Shaping a nanobody against ferrous iron transport protein A

Our target is ferrous iron transport protein A from Robiginitomaculaceae, a small protein associated with bacterial iron uptake. The site we are looking at spans several strands and the helices and loops beside them.

The target sequence is: MTLRDLQKGCTARVTGFHYDDDELETRLREIGFAEGDEVELMHVGLFGQNPITVKLNGALIAMRKNEAGVVIIENPIT

The binder is a nanobody of 125 residues, and it starts as: DVQLVESGGGLVQAGGSLRLSCAASGFTLRDSNMYWGRQAPGKGREWVSGIFGGDGTTAYASSVKGRFTISRDNAKNTLYLQMNNLKPEDTALYYCAKVNDDRGIYDALWDADYWGQGTQVTVSS

Predicted starting complex, target first:
Amino acid sequence: MTLRDLQKGCTARVTGFHYDDDELETRLREIGFAEGDEVELMHVGLFGQNPITVKLNGALIAMRKNEAGVVIIENPIT
Amino acid sequence: DVQLVESGGGLVQAGGSLRLSCAASGFTLRDSNMYWGRQAPGKGREWVSGIFGGDGTTAYASSVKGRFTISRDNAKNTLYLQMNNLKPEDTALYYCAKVNDDRGIYDALWDADYWGQGTQVTVSS
Repeated sequence: MTLRDLQKGCTARVTGFHYDDDELETRLREIGFAEGDEVELMHVGLFGQNPITVKLNGALIAMRKNEAGVVIIENPIT
Repeated sequence: DVQLVESGGGLVQAGGSLRLSCAASGFTLRDSNMYWGRQAPGKGREWVSGIFGGDGTTAYASSVKGRFTISRDNAKNTLYLQMNNLKPEDTALYYCAKVNDDRGIYDALWDADYWGQGTQVTVSS
């Protein structure tokens, strides 16, 4: 399951990144994503369009849906 | 020319209220993701609240949820932050921010393209 699959208002824990996109993983780690972090989906654009916006470590991070597909999550019960 | 001008700050006692304004020009505020941030002296910038373009969904930092309310007046092209039950730890320079949406991964405040000079809020105990 990836961050792209997370529902608005739900929180999940980052468990890893898809290994086949090293450039994007590097950028995600630079902005603050790490294994063990909790991420909450705050907003999806109209009609499910880009960008999505997540809360991560008290910061508000926006990204495209294909970029969110690189972030592997476990879906905790909220 | 995008401009953001904050106002409404001041000195207030703990438990008090203030309403901040952010007058926007050069773009349509309704269509933009807009954010309030704050910066205490000697500290980094902190995200406070956001309102998302189009549907107007709002979001709040945990430290202010239930006390602060973000809103907008599309006719005046103005963003607001209603701050109730203020605490000394809310003391900061408050600013609004806009990010252009045609970007990859970004932090709404650290990567903001435009922000105002800010308005000081000081909460005395």

Numbering runs sequentially along each chain, with no antibody scheme. On the target, a strand carrying Leu60, Ile61, Ala62 and Met63 offers both nonpolar side chains and backbone hydrogen bonds. His43, Thr53 and Lys55 lie on other strands, Ile31 on a helix, and Lys8, Asn50 and Arg64 in loops. The starting nanobody lays its CDR3 loop along the Leu60 strand and sets CDR2 against His43. All the structures and binding changes here come from computer evaluation of predicted interfaces, and none is measured.

We begin with G54D/G104E, in CDR2 and CDR3, and predicted binding is reduced relative to the start, our running best. The binder's Gly54 grazes target Leu46, while Gly104 lightly brushes target Ala62, Met63, Arg64 and Glu67. The variant cannot be placed reliably, so we can only infer that acidic side chains may crowd these spots or restrict the loops.

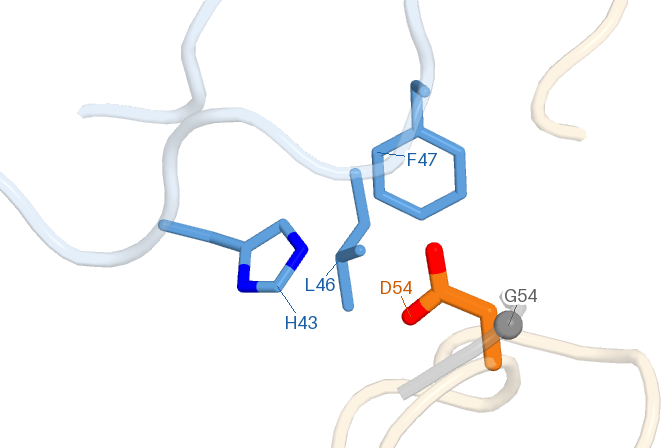
G54D near target His43, Leu46 and Phe47, with the old side chain gray, the new one orange and target residues blue. Dashes in these pictures mark polar contacts in a single prediction; only those that persist from model to model count as bonds in the text.

The second trial, F52G/Y106L, is predicted to be deleterious. Phe52 in CDR2 rests against target His43 and Thr53. Tyr106 in CDR3 lies against target Ala62, and their backbones share a hydrogen bond. With both rings removed, no dependable binding arrangement emerges, perhaps because too much contact surface is gone.

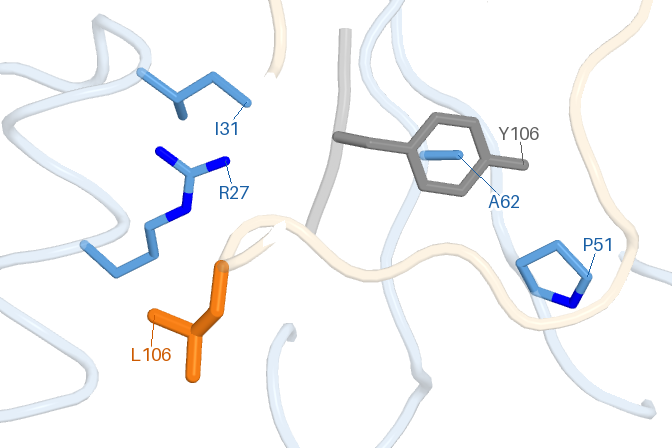
Y106L laid onto the earlier design's pose, with target Arg27, Ile31, Pro51 and Ala62.

With F52Y/D55I, predicted binding is reduced. The binder's Asp55 hydrogen bonds to target His43 and touches Leu46. Isoleucine cannot make that side-chain bond, and tyrosine adds a hydroxyl to the nearby ring. Either could matter, but the new contacts are uncertain.

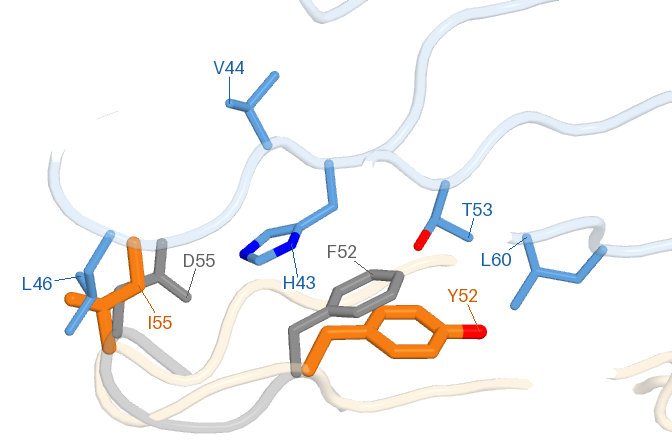
F52Y/D55I on the earlier pose, near target His43, Leu46 and Thr53.

Next comes D107S alone, which is predicted to be deleterious. Asp107 in CDR3 leans on target Ile61. Serine is shorter and uncharged, and the variant has no clear placement. That modest contact hardly explains the result, so aspartate may also help shape the loop.

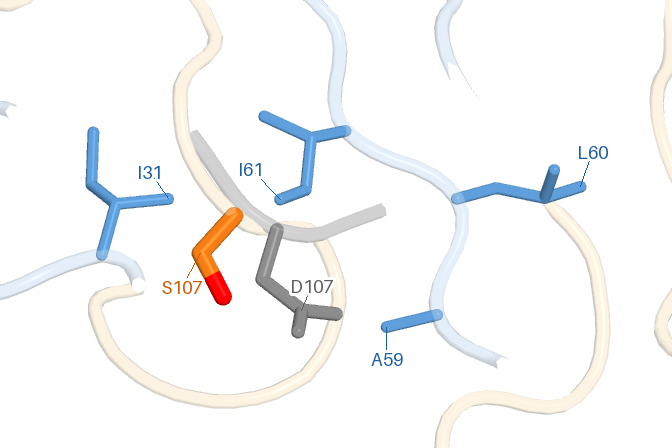
D107S beside target Ile31, Ala59, Leu60 and Ile61.

F52Y/Y106F reduces predicted binding. Both binder positions stay aromatic: the ring facing target His43 and Thr53 gains a hydroxyl, and the ring at target Ala62 loses one. Even so, the pose becomes uncertain, suggesting that at least one position needs more than just an aromatic ring.

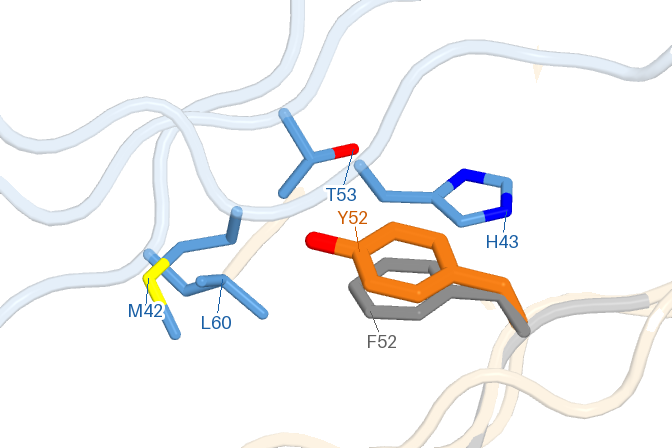
F52Y on the earlier pose, with target Met42, His43, Thr53 and Leu60.

For F52L/I105L, the predicted effect is deleterious. Ile105 in CDR3 nestles among target Arg27, Leu28, Ile31, Met63 and Glu67, and its backbone hydrogen bonds to Arg27. Leucine branches differently and may fit less well, but the binder also loses its Phe52 ring, and we have no trustworthy structure to inspect.

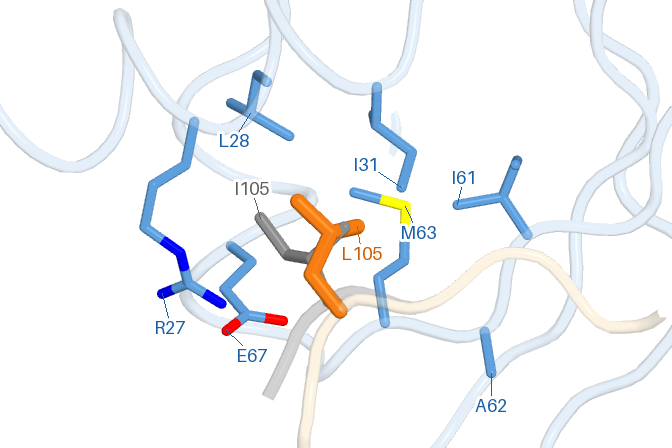
I105L among target Arg27, Leu28, Ile31, Met63 and Glu67.

In trial seven, D55G/Y106N, predicted binding is reduced. Glycine removes the side chain that bonds to target His43, and asparagine puts a small polar group where a ring lay against target Ala62. Both are plausible costs, though the variant's position remains unresolved.

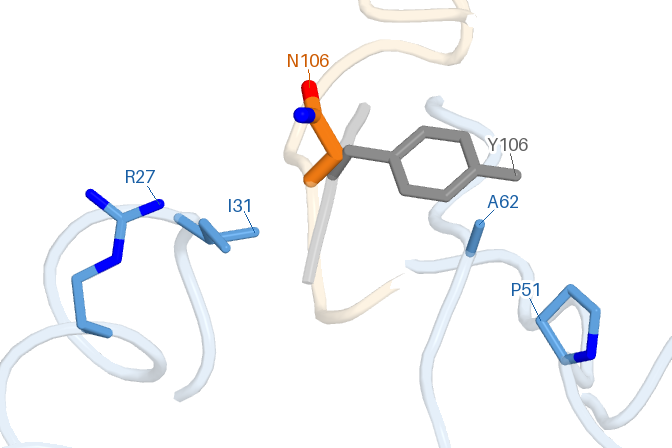
Y106N with target Arg27, Ile31, Pro51 and Ala62.

F52S/Y106W is predicted to be deleterious. Serine offers little surface to target His43 and Thr53, while tryptophan needs more room near target Ala62. No convincing complex forms in the prediction, and we cannot separate a possible gap from possible crowding.

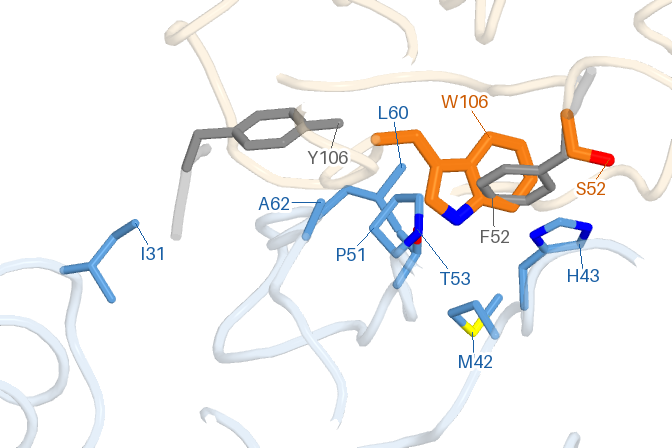
F52S/Y106W on the earlier pose, with target Ile31, His43, Thr53 and Ala62.

Now take R30S/I105N, where predicted binding is reduced. Arg30 in CDR1 has no consistent contact with the target, whereas the binder's Ile105 lies against nonpolar target side chains such as Ile31 and Met63. A polar amide there is the likelier problem, although the edits come together and the new pose is unreliable.

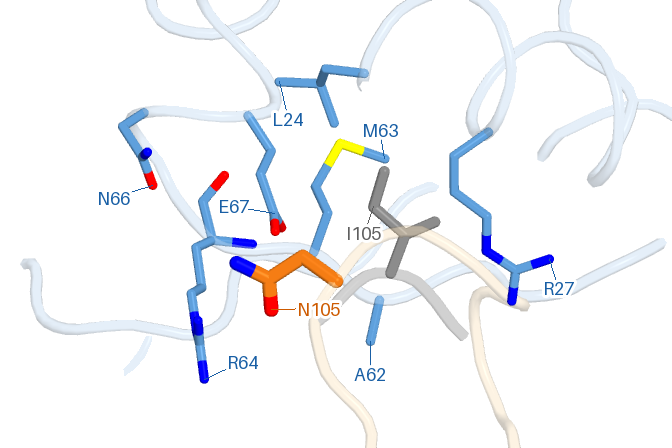
I105N on the earlier pose, near target Arg27, Met63 and Glu67.

The single edit D107Y is predicted to be deleterious. A large ring replaces the aspartate beside target Ile61, and the binder has no settled placement. Since small serine also does worse, bulk alone is not the explanation. Aspartate's particular shape or charge may be what counts.

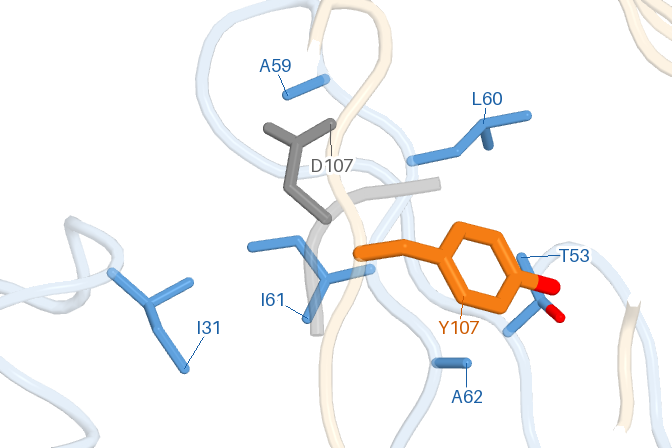
D107Y near target Ile31, Leu60, Ile61 and Ala62.

With T57D, in CDR2, predicted binding is improved. The binder's Thr57 hydrogen bonds to target Lys8 and rests against His43. Aspartate keeps the His43 contact and forms a salt bridge with Lys8, and the binder's Asp55 now also presses against His43. Pairing a negative charge with the lysine is the likely gain. We carry T57D forward in the running best.

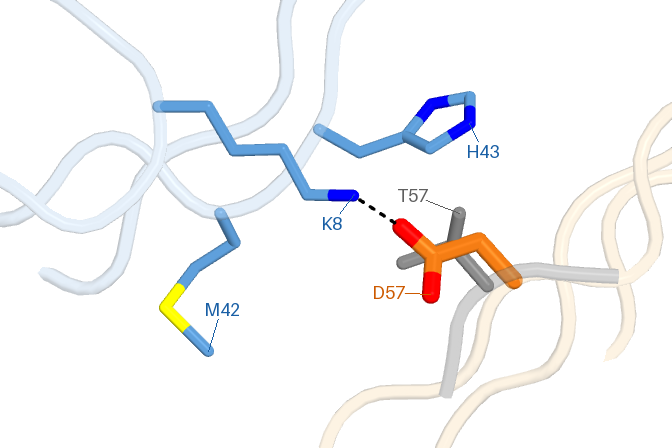
T57D with target Lys8, Met42 and His43.

On that background, F52Q greatly reduces predicted binding. A flexible amide replaces the flat ring against target His43 and Thr53, and the complex can no longer be modelled with confidence. This edit stands alone, so it gives direct support for the importance of the binder's Phe52, probably as a rigid, nonpolar surface.

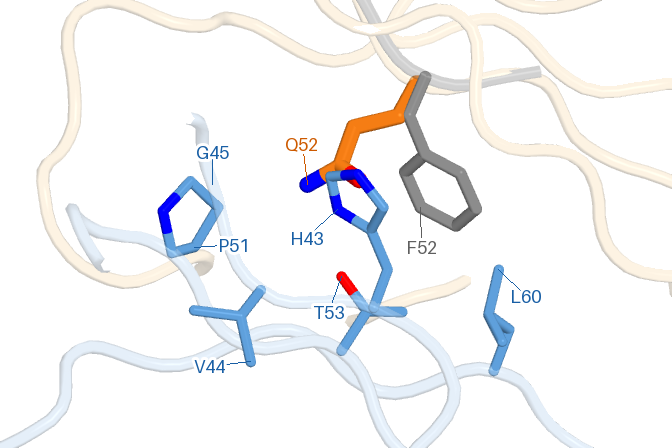
F52Q on the earlier pose, near target His43, Thr53 and Leu60.

Y106F/D107P is predicted to be strongly deleterious. In the running best, Asp107 touches target Ile31 as well as Ile61, and its neighbour Tyr106 pairs with the backbone of target Ala62. Proline could distort this stretch of CDR3, but the lost hydroxyl may contribute too, and the resulting geometry is uncertain.

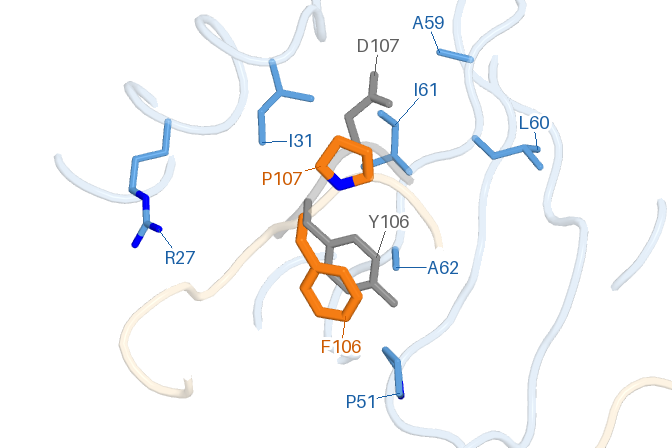
Y106F/D107P beside target Ile31, Leu60, Ile61 and Ala62.

For F52H/D107L, predicted binding is sharply reduced. Histidine offers a smaller, more polar ring to target His43 and Thr53. Leucine might seem suited to target Ile31 and Ile61, yet the variant finds no reliable pose. Both binder positions are sensitive when edited alone, so either could be responsible.

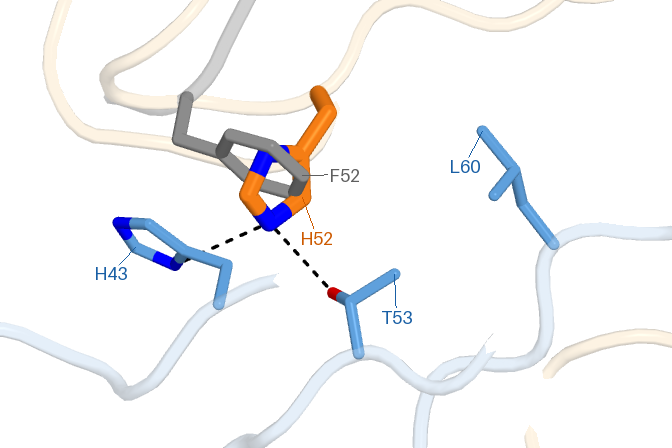
F52H with target His43, Thr53 and Leu60.

Trial fifteen is Y35W/W110R, and predicted binding is greatly improved. In CDR1, Trp35 lies against target Leu60 as tyrosine did, but with a broader ring. In CDR3, Trp110 has no lasting target contact, and its replacement, arginine, just reaches target Glu30 and Ile31.

The rest of CDR3 adjusts. The backbone of Arg103 gains a hydrogen bond to target Asn50, Tyr106 meets that same residue, and Ile105 meets target Ile61. Meanwhile the binder's Asp102 loses its salt bridge and backbone hydrogen bond to target Arg64, and Ile105 loses its backbone bond to target Arg27. Better coverage of Leu60, a positive charge near Glu30 or the loop adjustment could each explain the gain. Both edits join the running best.

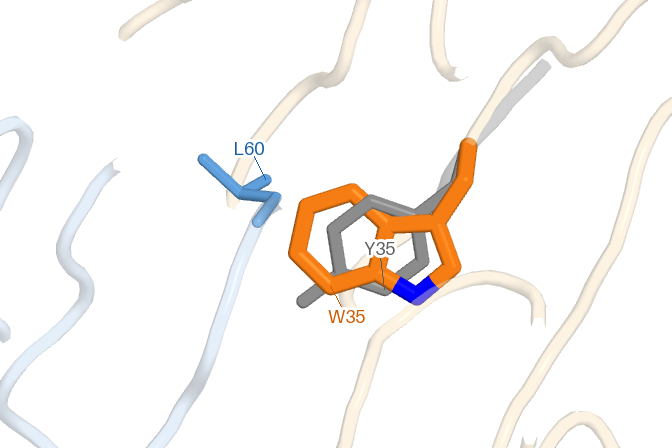
Y35W beside target Leu60.

F52W/D101N is predicted to be deleterious. Trp52 keeps the contacts with target His43 and Thr53 and adds hydrogen bonds to both. In CDR3, Asp101 bonds to the backbone of target Gln49, which asparagine only skims. The binder's Arg103 loses its bond to target Asn50, while Ile105 gains contacts with target Arg27 and Leu28 and a backbone bond to Glu67. Added contacts need not mean a better design, and here a looser hold on the target's Asn50 loop may outweigh them.

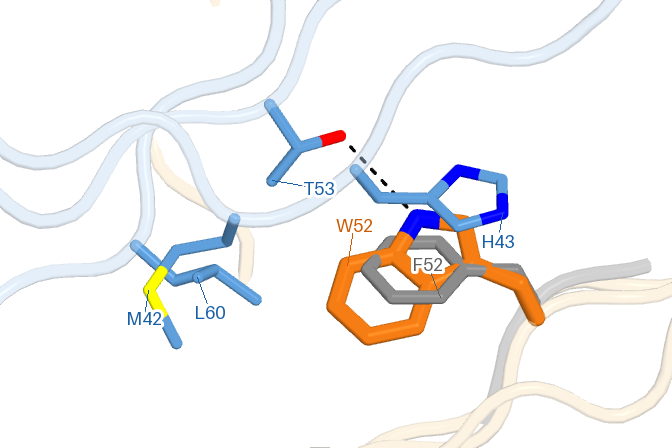
F52W with target Met42, His43, Thr53 and Leu60.

With D57Q/Y106L, predicted binding is greatly reduced. Neutral glutamine cannot keep the salt bridge to target Lys8, and leucine replaces a tyrosine that now touches both Asn50 and Ala62 on the target. The variant's placement is unclear, and either change could account for that.

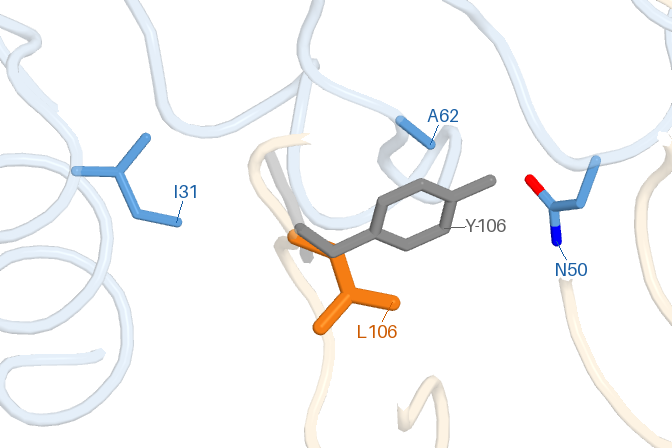
Y106L near target Ile31, Asn50 and Ala62.

R103G/L109I, both in CDR3, is predicted to be beneficial. Gly103 keeps the backbone hydrogen bond to target Asn50 and adds one to target Arg64. Glycine's flexibility, or the removal of a positive charge near Arg64, may help. Binder residue 109 makes no stable target contact before or after, though an indirect effect is possible, and Ile105 loses its contact with target Glu67. Both edits are carried forward.

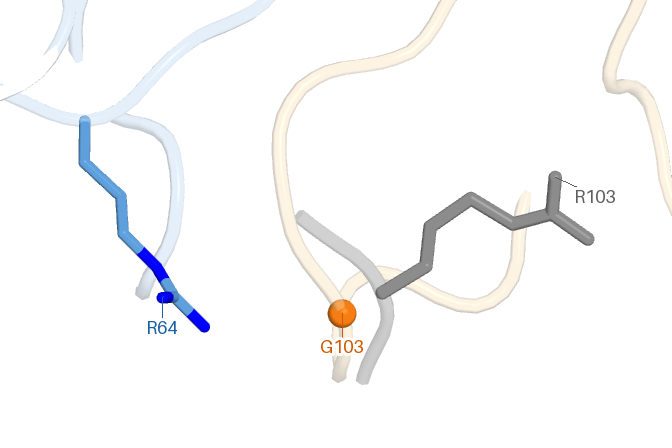
R103G beside target Arg64.

For D101E/A108G, the predicted effect is strongly deleterious. In the running best, Asp101 hydrogen bonds to target Asn50 and sits against it. The longer glutamate bonds to the backbone of target Gln49 and Asn50 instead, without that close fit. Gly108 keeps the backbone pairing with target Leu60 but lacks alanine's nonpolar contact, and the binder's framework Trp47 loses touch with target Lys55. The lost packing is a plausible cause, though we cannot assign it to one edit.

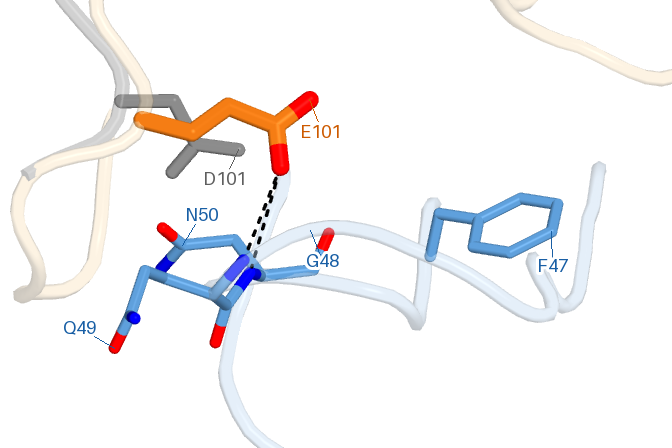
D101E with target Phe47, Gly48, Gln49 and Asn50.

The best design overall is therefore Y35W/T57D/R103G/L109I/W110R. Its predicted binding is greatly improved over the start, and its interface is modelled with confidence.

Its sequence is: DVQLVESGGGLVQAGGSLRLSCAASGFTLRDSNMWWGRQAPGKGREWVSGIFGGDGDTAYASSVKGRFTISRDNAKNTLYLQMNNLKPEDTALYYCAKVNDDGGIYDAIRDADYWGQGTQVTVSS

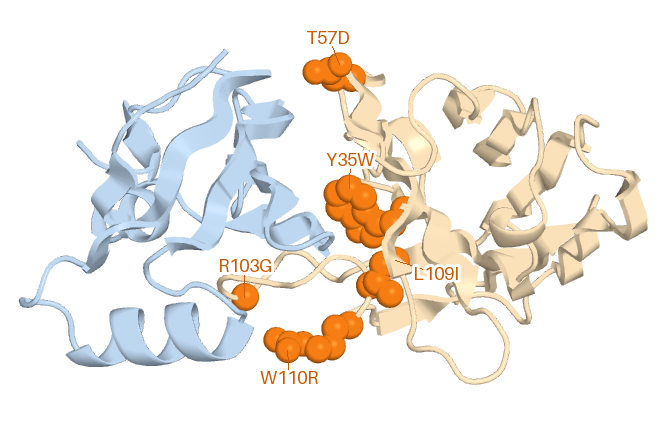
The whole final complex, with the target pale blue, the binder pale orange and side chains that differ from the start as orange spheres.

So what does this target want from a binder? The predictions favor a CDR3 that pairs with its strand, with binder Tyr106 and Ala108 bonding to the backbone of target Ala62 and Leu60. Around that pairing they favor nonpolar contact: binder Ile105 against target Ile31, Ile61 and Met63, and binder Trp35, Trp47 and Ala108 against target Leu60.

Single edits give the clearest support to three binder residues: Phe52 as a nonpolar ring on target His43 and Thr53, Asp57 as a negative charge facing target Lys8, and Asp107 beside target Ile31 and Ile61. Paired edits suggest, less firmly, short acidic side chains at binder positions 55 and 101 for target His43 and Asn50, glycine at 103 near target Arg64, and tryptophan at 35 together with arginine at 110.

The predictions argue against replacing the binder's Phe52 or Asp107. They also advise caution over acidic residues at binder positions 54 and 104, and over even conservative swaps at 101, 105, 106 and 108, since every variant carrying one of these changes has reduced predicted binding.